# Designing a minibinder for a Streptomyces DUF6292 family protein

Target, a DUF6292 family protein from Streptomyces: MIRQEWGTWPQALPHWPYVQALDQALTDRGIAPGIVRADRTSRAYCQVDRRQTLYKTLIWDVSRTGARGGVRLHWDEETGWAYAKLGSSPNDLLLTAPVTPLHRVFASPDDVAHVADGLVRHWRTPDGEYGAEWDRASEIRTACEAFRHYRVC

Starting binder: MEKFRIFKKNGSYIVEFDDGSIHIFREDEEGDVRFSDIRLESLSPETIEEILSRIREADRYIELD

Here is the predicted structure of the unmutated complex.
Amino acid sequence: MIRQEWGTWPQALPHWPYVQALDQALTDRGIAPGIVRADRTSRAYCQVDRRQTLYKTLIWDVSRTGARGGVRLHWDEETGWAYAKLGSSPNDLLLTAPVTPLHRVFASPDDVAHVADGLVRHWRTPDGEYGAEWDRASEIRTACEAFRHYRVC
Amino acid sequence: MEKFRIFKKNGSYIVEFDDGSIHIFREDEEGDVRFSDIRLESLSPETIEEILSRIREADRYIELD
């Protein structure tokens, strides 16, 4: 059974449930990203004053944004949400900035999806004020902090 | 090259790595996965090429409901 094979590998990283919740919210709005990543920064650079942090990245290419350019959303467990407007190639960075309207590191998936909708469908720079926190934020924040605590550089 | 396994569900390819990281690559309306969006630091070029190669070959991933 496929679940049995999954049980022989390390469990998913602790922020995976937040990735899943957001991906579902985006899918429900008809703006599912082309690429979703739930990962951590490279271990090879821990000793050079870099900390391993948990992050997620969501990418919409031009085929999903109506040809204005690509959109990237990035989440970091310490710094929260940031966005990028990309050119016709995802390597063409036009603009990157924090998503300042999202006031929580663990902003609610619906609010993040609302911001993403404006970016993806309308090329809109994020605006507004969104203070809602994801209902599982406390649980997952604790798990992420515990995971980071055990990652000795 | 990193160890990973690929599952397909509802037009999405889910790539699970042995370190717990998970990557989802979605088909567009034409059924294609766009490779140029994958040039990211955390995956080696060799790993990216193997993922794309396996996605293009129907028998190299596990279908899920």
């Amino acid at each position: 059974m496929i679940r049995q094979e999954w049980g022989t590998w390390p469990q998913a990283l602790p922020h995976w449930p937040y990735v899943q919740a957001l991906d579902q919210a985006l899918t429900d709005r008809g703006i599912a990203p082309g690429i979703v990543r739930a990962d951590r920064t490279s271990r090879a650079y821990c000793q050079v004053d870099r900390r391993q942090t948990l992050y997620k990245t969501l990418i919409w290419d031009v085929s999903r944004t109506g040809a204005r350019g690509g959109v990237r959303l990035h989440w970091d467990e310490e710094t929260g949400w940031a966005y990028a407007k990309l050119g016709s190639s995802p390597n063409d960075l036009l603009l990157t900035a924090p998503v300042t309207p999202l006031h929580r590191v663990f902003a609610s998936p619906d609010d993040v999806a609302h911001v993403a909708d404006g970016l993806v469908r309308h090329w809109r720079t994020p605006d507004g004020e969104y203070g809602a926190e994801w209902d599982r934020a406390s649980e997952i924040r604790t798990a992420c902090e515990a995971f980071r605590h055990y990652r000795v550089c | 090259m990193e160890k990973f396994r690929i599952f397909k569900k509802n037009g999405s390819y889910i790539v699970e790595f042995d370190d717990g990281s998970i990557h989802i690559f979605r088909e567009d309306e034409e059924g294609d996965v766009r490779f140029s969006d994958i040039r990211l630091e955390s995956l080696s070029p060799e790993t990216i090429e193997e993922i794309l190669s396996r996605i293009r070959e129907a028998d190299r991933y596990i279908e899920l409901d």

All structures and binding effects here are computed predictions, not experimental measurements.

## F7L + E16V + F25E

Is this variant a weaker or stronger partner for the target?

Much weaker, the prediction suggests, so the starting binder remains the current lead. Its F7 rests against target I2 and W6, its E16 against W6, and its F25 against I35. The variant has no reliable pose, though placing a charge beside greasy I35 is plausibly costly.

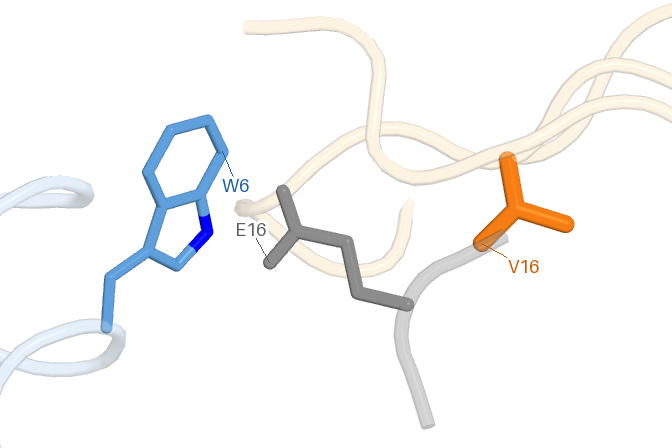
E16V near target W6, with the variant overlaid on the earlier pose (old side chain gray, new orange, target blue). Here and below, any dashes link polar atoms that lie close in one sampled model; only those that persist from model to model count as bonds in the text.

## E16F + D19W + E27Q

Is this combination likely to strengthen binding?

No, it is predicted to weaken it. Binder position 16 trades target W6 for A12. Binder W19 hydrogen-bonds to target D39, removing a charge repulsion, but loses the backbone bond to R40. Binder Q27 likewise loses its bond to target R64.

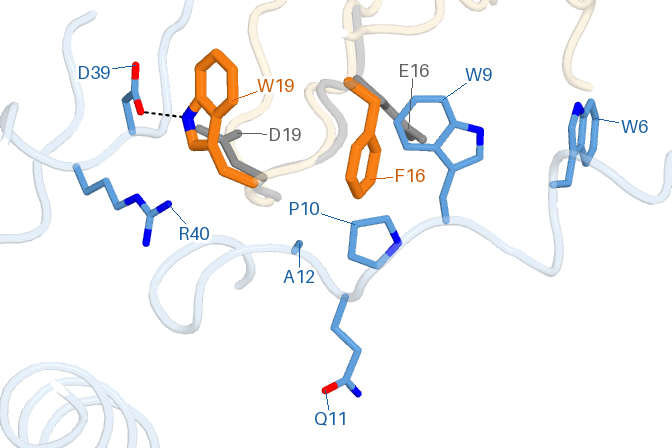
E16F and D19W with target W6, A12, D39 and R40.

## F4W + S21L + I24V

Do these mutations reduce affinity for the target?

Yes, predicted affinity falls. Binder positions 4 and 21 keep their contacts. In the binder's third strand, V24 still pairs with target V36 but no longer reaches W16, so the shorter side chain may leave a hydrophobic gap.

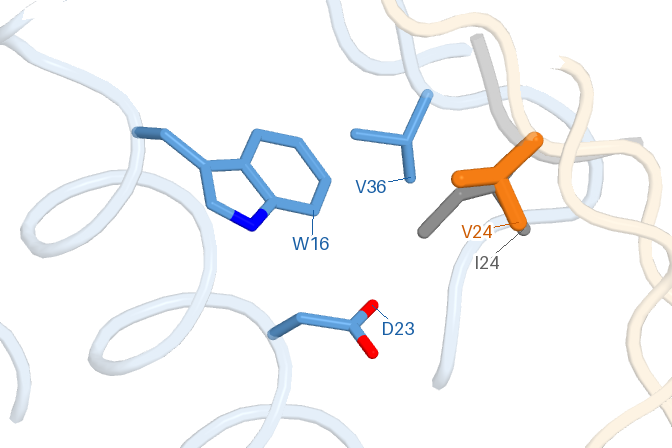
I24V with target W16, D23 and V36.

## R5Y + L40V + L64A

Is this set expected to enhance or reduce affinity?

It is expected to reduce it. Binder Y5 still lies against target W6 and W9, V40 still meets target R37, and A64 stays off the interface. Binder S42 loses a hydrogen bond while D19 gains a salt bridge, leaving no clear cause.

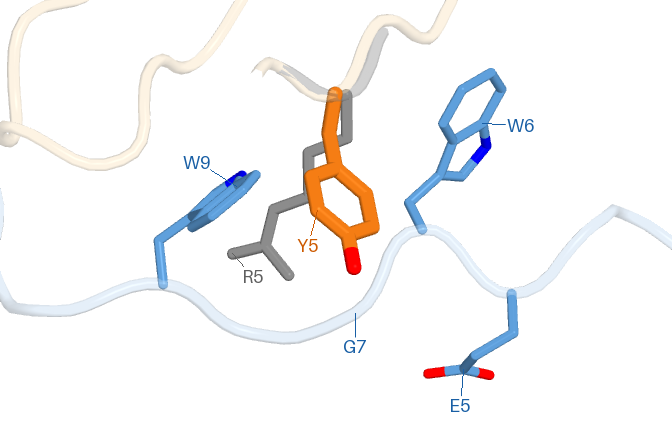
R5Y with target W6 and W9.

## F17Y + R39K

Could this pair weaken the interaction?

Unlikely; predicted binding stays similar, and the current lead stands. Both mutations are conservative, and both binder positions only graze the target, around W9 and N91 respectively.

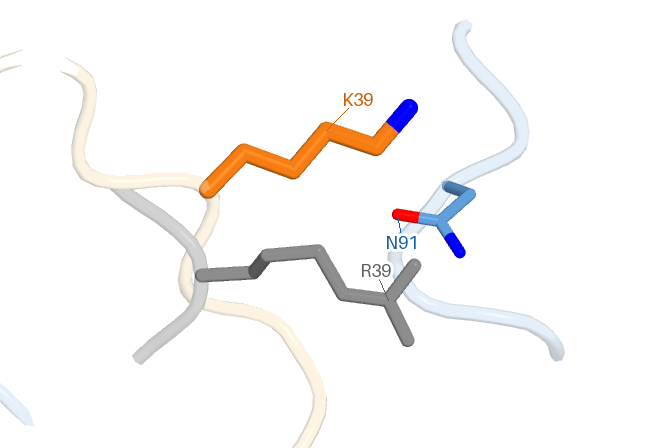
R39K beside target N91.

## R26Y + R39S

What is the binding outcome of this pair?

Predicted binding is severely impaired. Binder R26, in the third strand, forms a salt bridge with target D23 and hydrogen bonds with P33, G34 and R64. The variant adopts a different pose, with neither Y26 nor S39 holding the target. Since binder R39 was peripheral, losing R26 is the likelier cause.

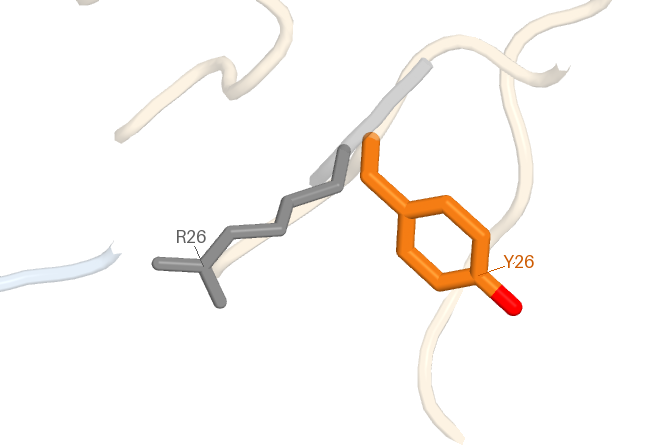
R26Y, with the old binder overlaid on the new pose and no target residue close enough to draw.

## F25I + R26H

Does this pair make a weaker or stronger partner?

A far weaker one, in the model, and the pose shifts. Binder I25 still covers target I35. Binder H26 keeps the backbone bonds but offers target D23 only a hydrogen bond; short and mostly neutral, histidine probably cannot replace arginine's salt bridge.

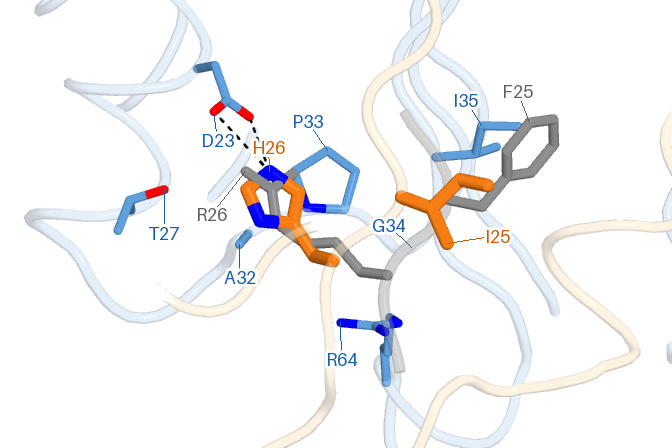
R26H and F25I with target D23, G34, I35 and R64.

## F7L + E27I + R34H

Are these mutations likely to strengthen binding?

No, they are predicted to weaken it greatly. As the pose shifts, binder L7 loses target I2 and W6, I27 loses the bond to target R64, and H34 touches target D61 without the former salt bridge. Any of these could contribute.

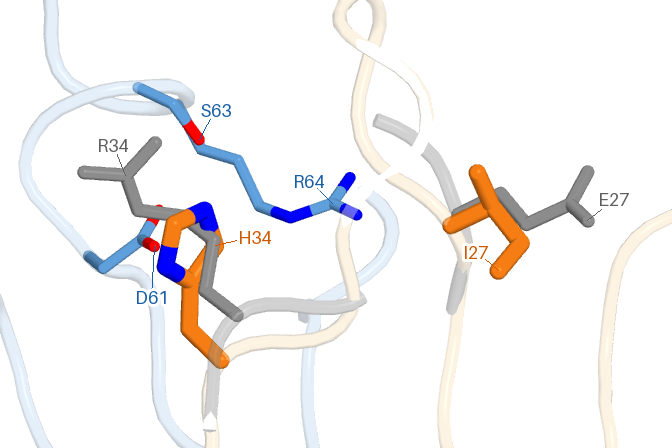
R34H and E27I with target D61, S63 and R64.

## H23Y + D37W

Does this pair reduce affinity?

No, it raises predicted affinity, and this variant becomes the current lead. Binder D37 is a loop residue facing the like charge of target D61. Tryptophan removes that repulsion and spreads across target I59, D61, V62, G70, L86 and S88 through P90, probably burying considerable surface. Binder Y23 may also help, hydrogen-bonding to target R37 where histidine bonded to D39.

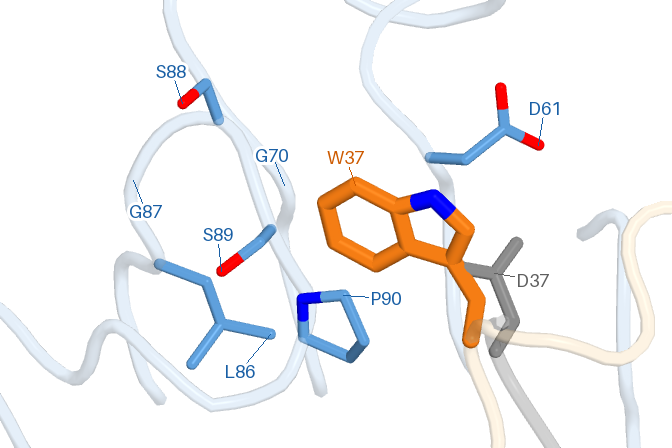
D37W with target D61, G70, L86 and S88 through P90.

## R5I + D18K + F25L

Is this combination expected to enhance or reduce affinity?

It is expected to do neither and is not kept. Binder I5 and K18 stay against target W9, adding W6 and P10 respectively. Binder L25 covers target I35 as phenylalanine did, suggesting that an aromatic ring is optional there.

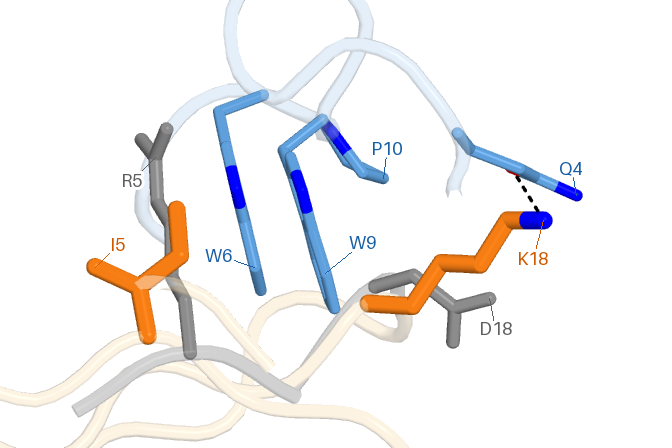
R5I and D18K with target W6, W9 and P10.

## I24M + R34F + W37Y

Could these mutations weaken the interaction?

Yes, predicted binding is much weaker. Binder Y37 retains only target D61 and P90 from tryptophan's broad patch, suggesting that one ring is too small. Binder M24 also loses target W16, and F34 leaves target D61, so the cost may be shared.

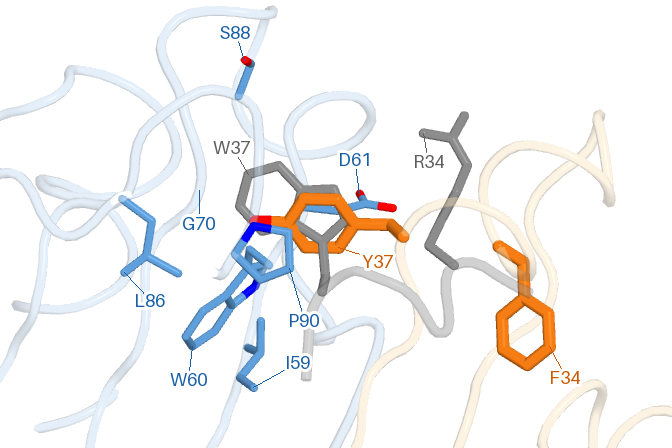
W37Y and R34F with target I59, D61, L86 and P90, the old binder overlaid on the new pose.

## R26Y + S42H

What binding outcome follows from this pair?

The model gives greatly impaired binding. Binder Y26 packs extensively and hydrogen-bonds to target D23, but cannot form a salt bridge, again pointing to the value of arginine's charge. Binder H42 also gives up serine's hydrogen bond to target R37.

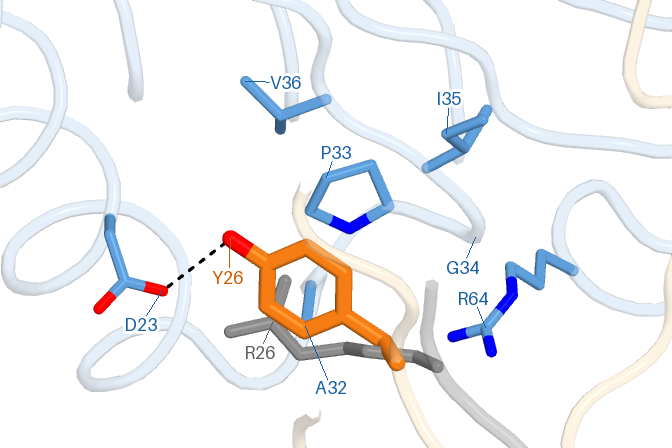
R26Y with target D23, A32, P33, G34 and R64.

## R5Y + F7L + Y23Q

Is the resulting binder a weaker or stronger partner?

Weaker, according to the prediction. Binder Q23 preserves the hydrogen bond to target R37, and position 7 is already off the interface in the current lead. However, binder Y5 and D18 leave target W9, and F25 leaves target I35, so looser packing may be responsible.

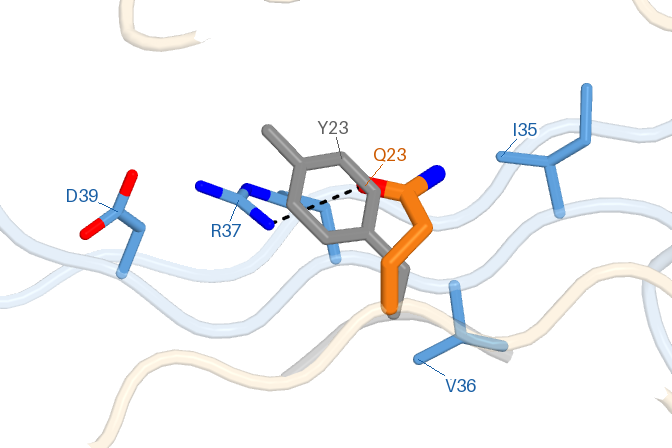
Y23Q with target I35, V36, R37 and D39.

## D18P + G20H + E27Q

Is this set likely to strengthen binding?

No, it is predicted to be neutral and is not kept. Binder P18 loses target W9, while H20 bonds to the target's Q11 backbone and lies against A12 and L13, perhaps an even exchange. Binder Q27 retains the backbone bond to target R64.

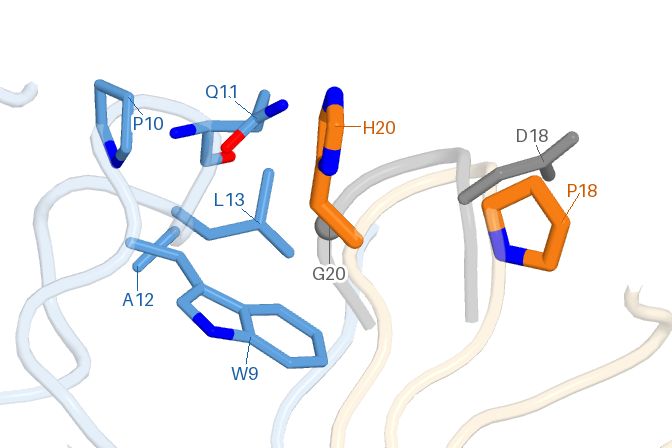
G20H and D18P with target W9, Q11, A12 and L13.

## F7N + D18Y + I24F

Does this combination reduce affinity?

Yes, computed affinity drops. Binder N7 stays clear of the target, Y18 adds target P10 to W9, and F24 adds target D23 to W16 and V36. These extra contacts do not explain the decline.

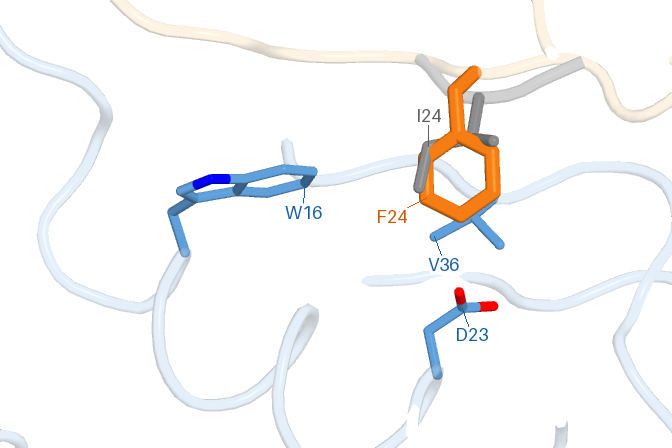
I24F with target W16, D23 and V36.

## K3N + R5I + F25L

Are these mutations expected to enhance or reduce affinity?

They are expected to enhance it, making this variant the current lead. Binder I5 and L25 keep hydrophobic contact with target W9 and I35 respectively, while N3 has no lasting contact. R5I + F25L is neutral alongside D18K, so adding N3 or retaining D18 may matter, though the contacts do not show why.

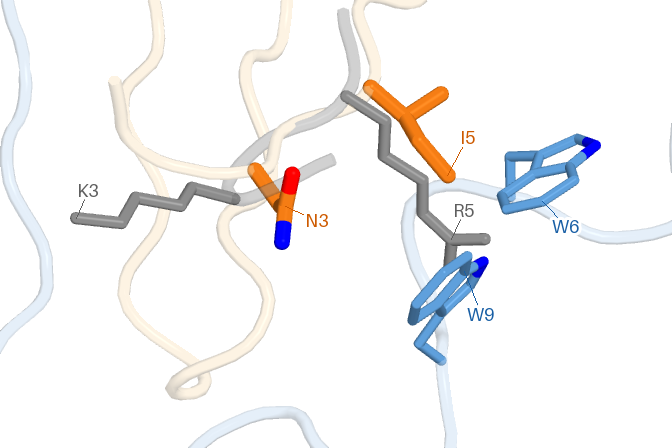
R5I and K3N with target W6 and W9.

## E16T + R34N + L40Q

Could this set weaken the interaction?

Unlikely; it is predicted to strengthen it, giving a new current lead. Binder T16 settles against target W9, which glutamate only brushed. In the loop, binder N34 adds a hydrogen bond to target D61, where arginine by now only packs. Binder Q40, like leucine, stays off the interface. Both new contacts may help.

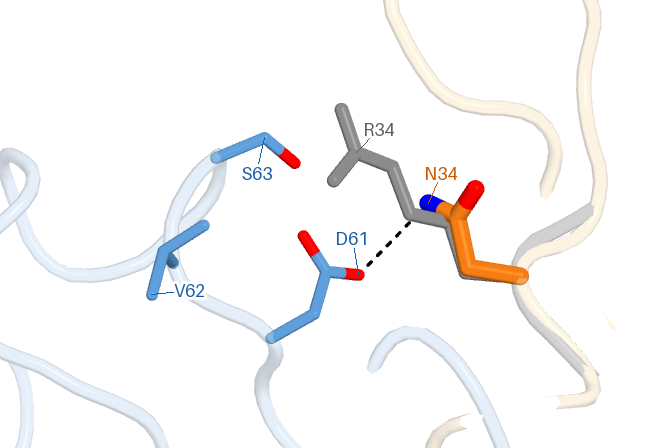
R34N with target D61, V62 and S63.

## What the predictions favor

The best design carries K3N + R5I + E16T + H23Y + F25L + R34N + D37W + L40Q. It has a confidently modelled interface and is predicted to bind far better than the starting binder.

Final binder: MENFIIFKKNGSYIVTFDDGSIYILREDEEGDVNFSWIRQESLSPETIEEILSRIREADRYIELD

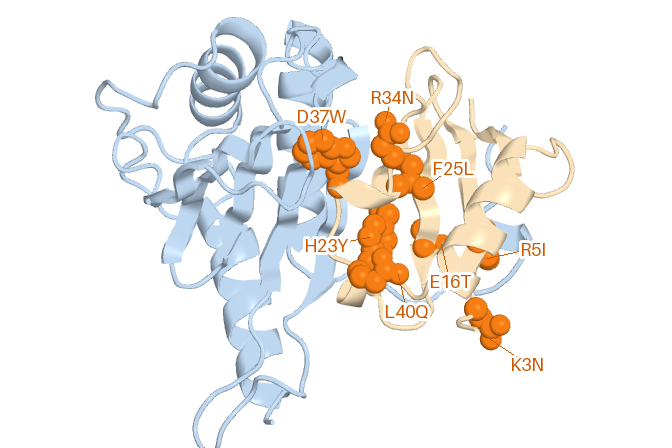
The final complex, with the target pale blue, the binder pale orange and mutated side chains as orange spheres.

The predictions favor a binder strand that pairs its backbone, at positions 22, 24 and 26, with target A38, V36 and G34. Along that strand, they favor isoleucines at 22 and 24 against target W16, tyrosine at 23 bonding to target R37, and a hydrophobic residue at 25 over target I35. Arginine at binder position 26 supplies the salt bridge to target D23.

Beyond the strand, they favor tryptophan at binder position 37 in the patch around target V62, L86 and P90, a hydrogen-bond donor such as asparagine at 34 for target D61, and threonine at 16 against target W9.

They argue against replacing binder R26 or I24, or putting a smaller or acidic residue at 37. Because the mutations come in groups, each of these preferences remains an inference.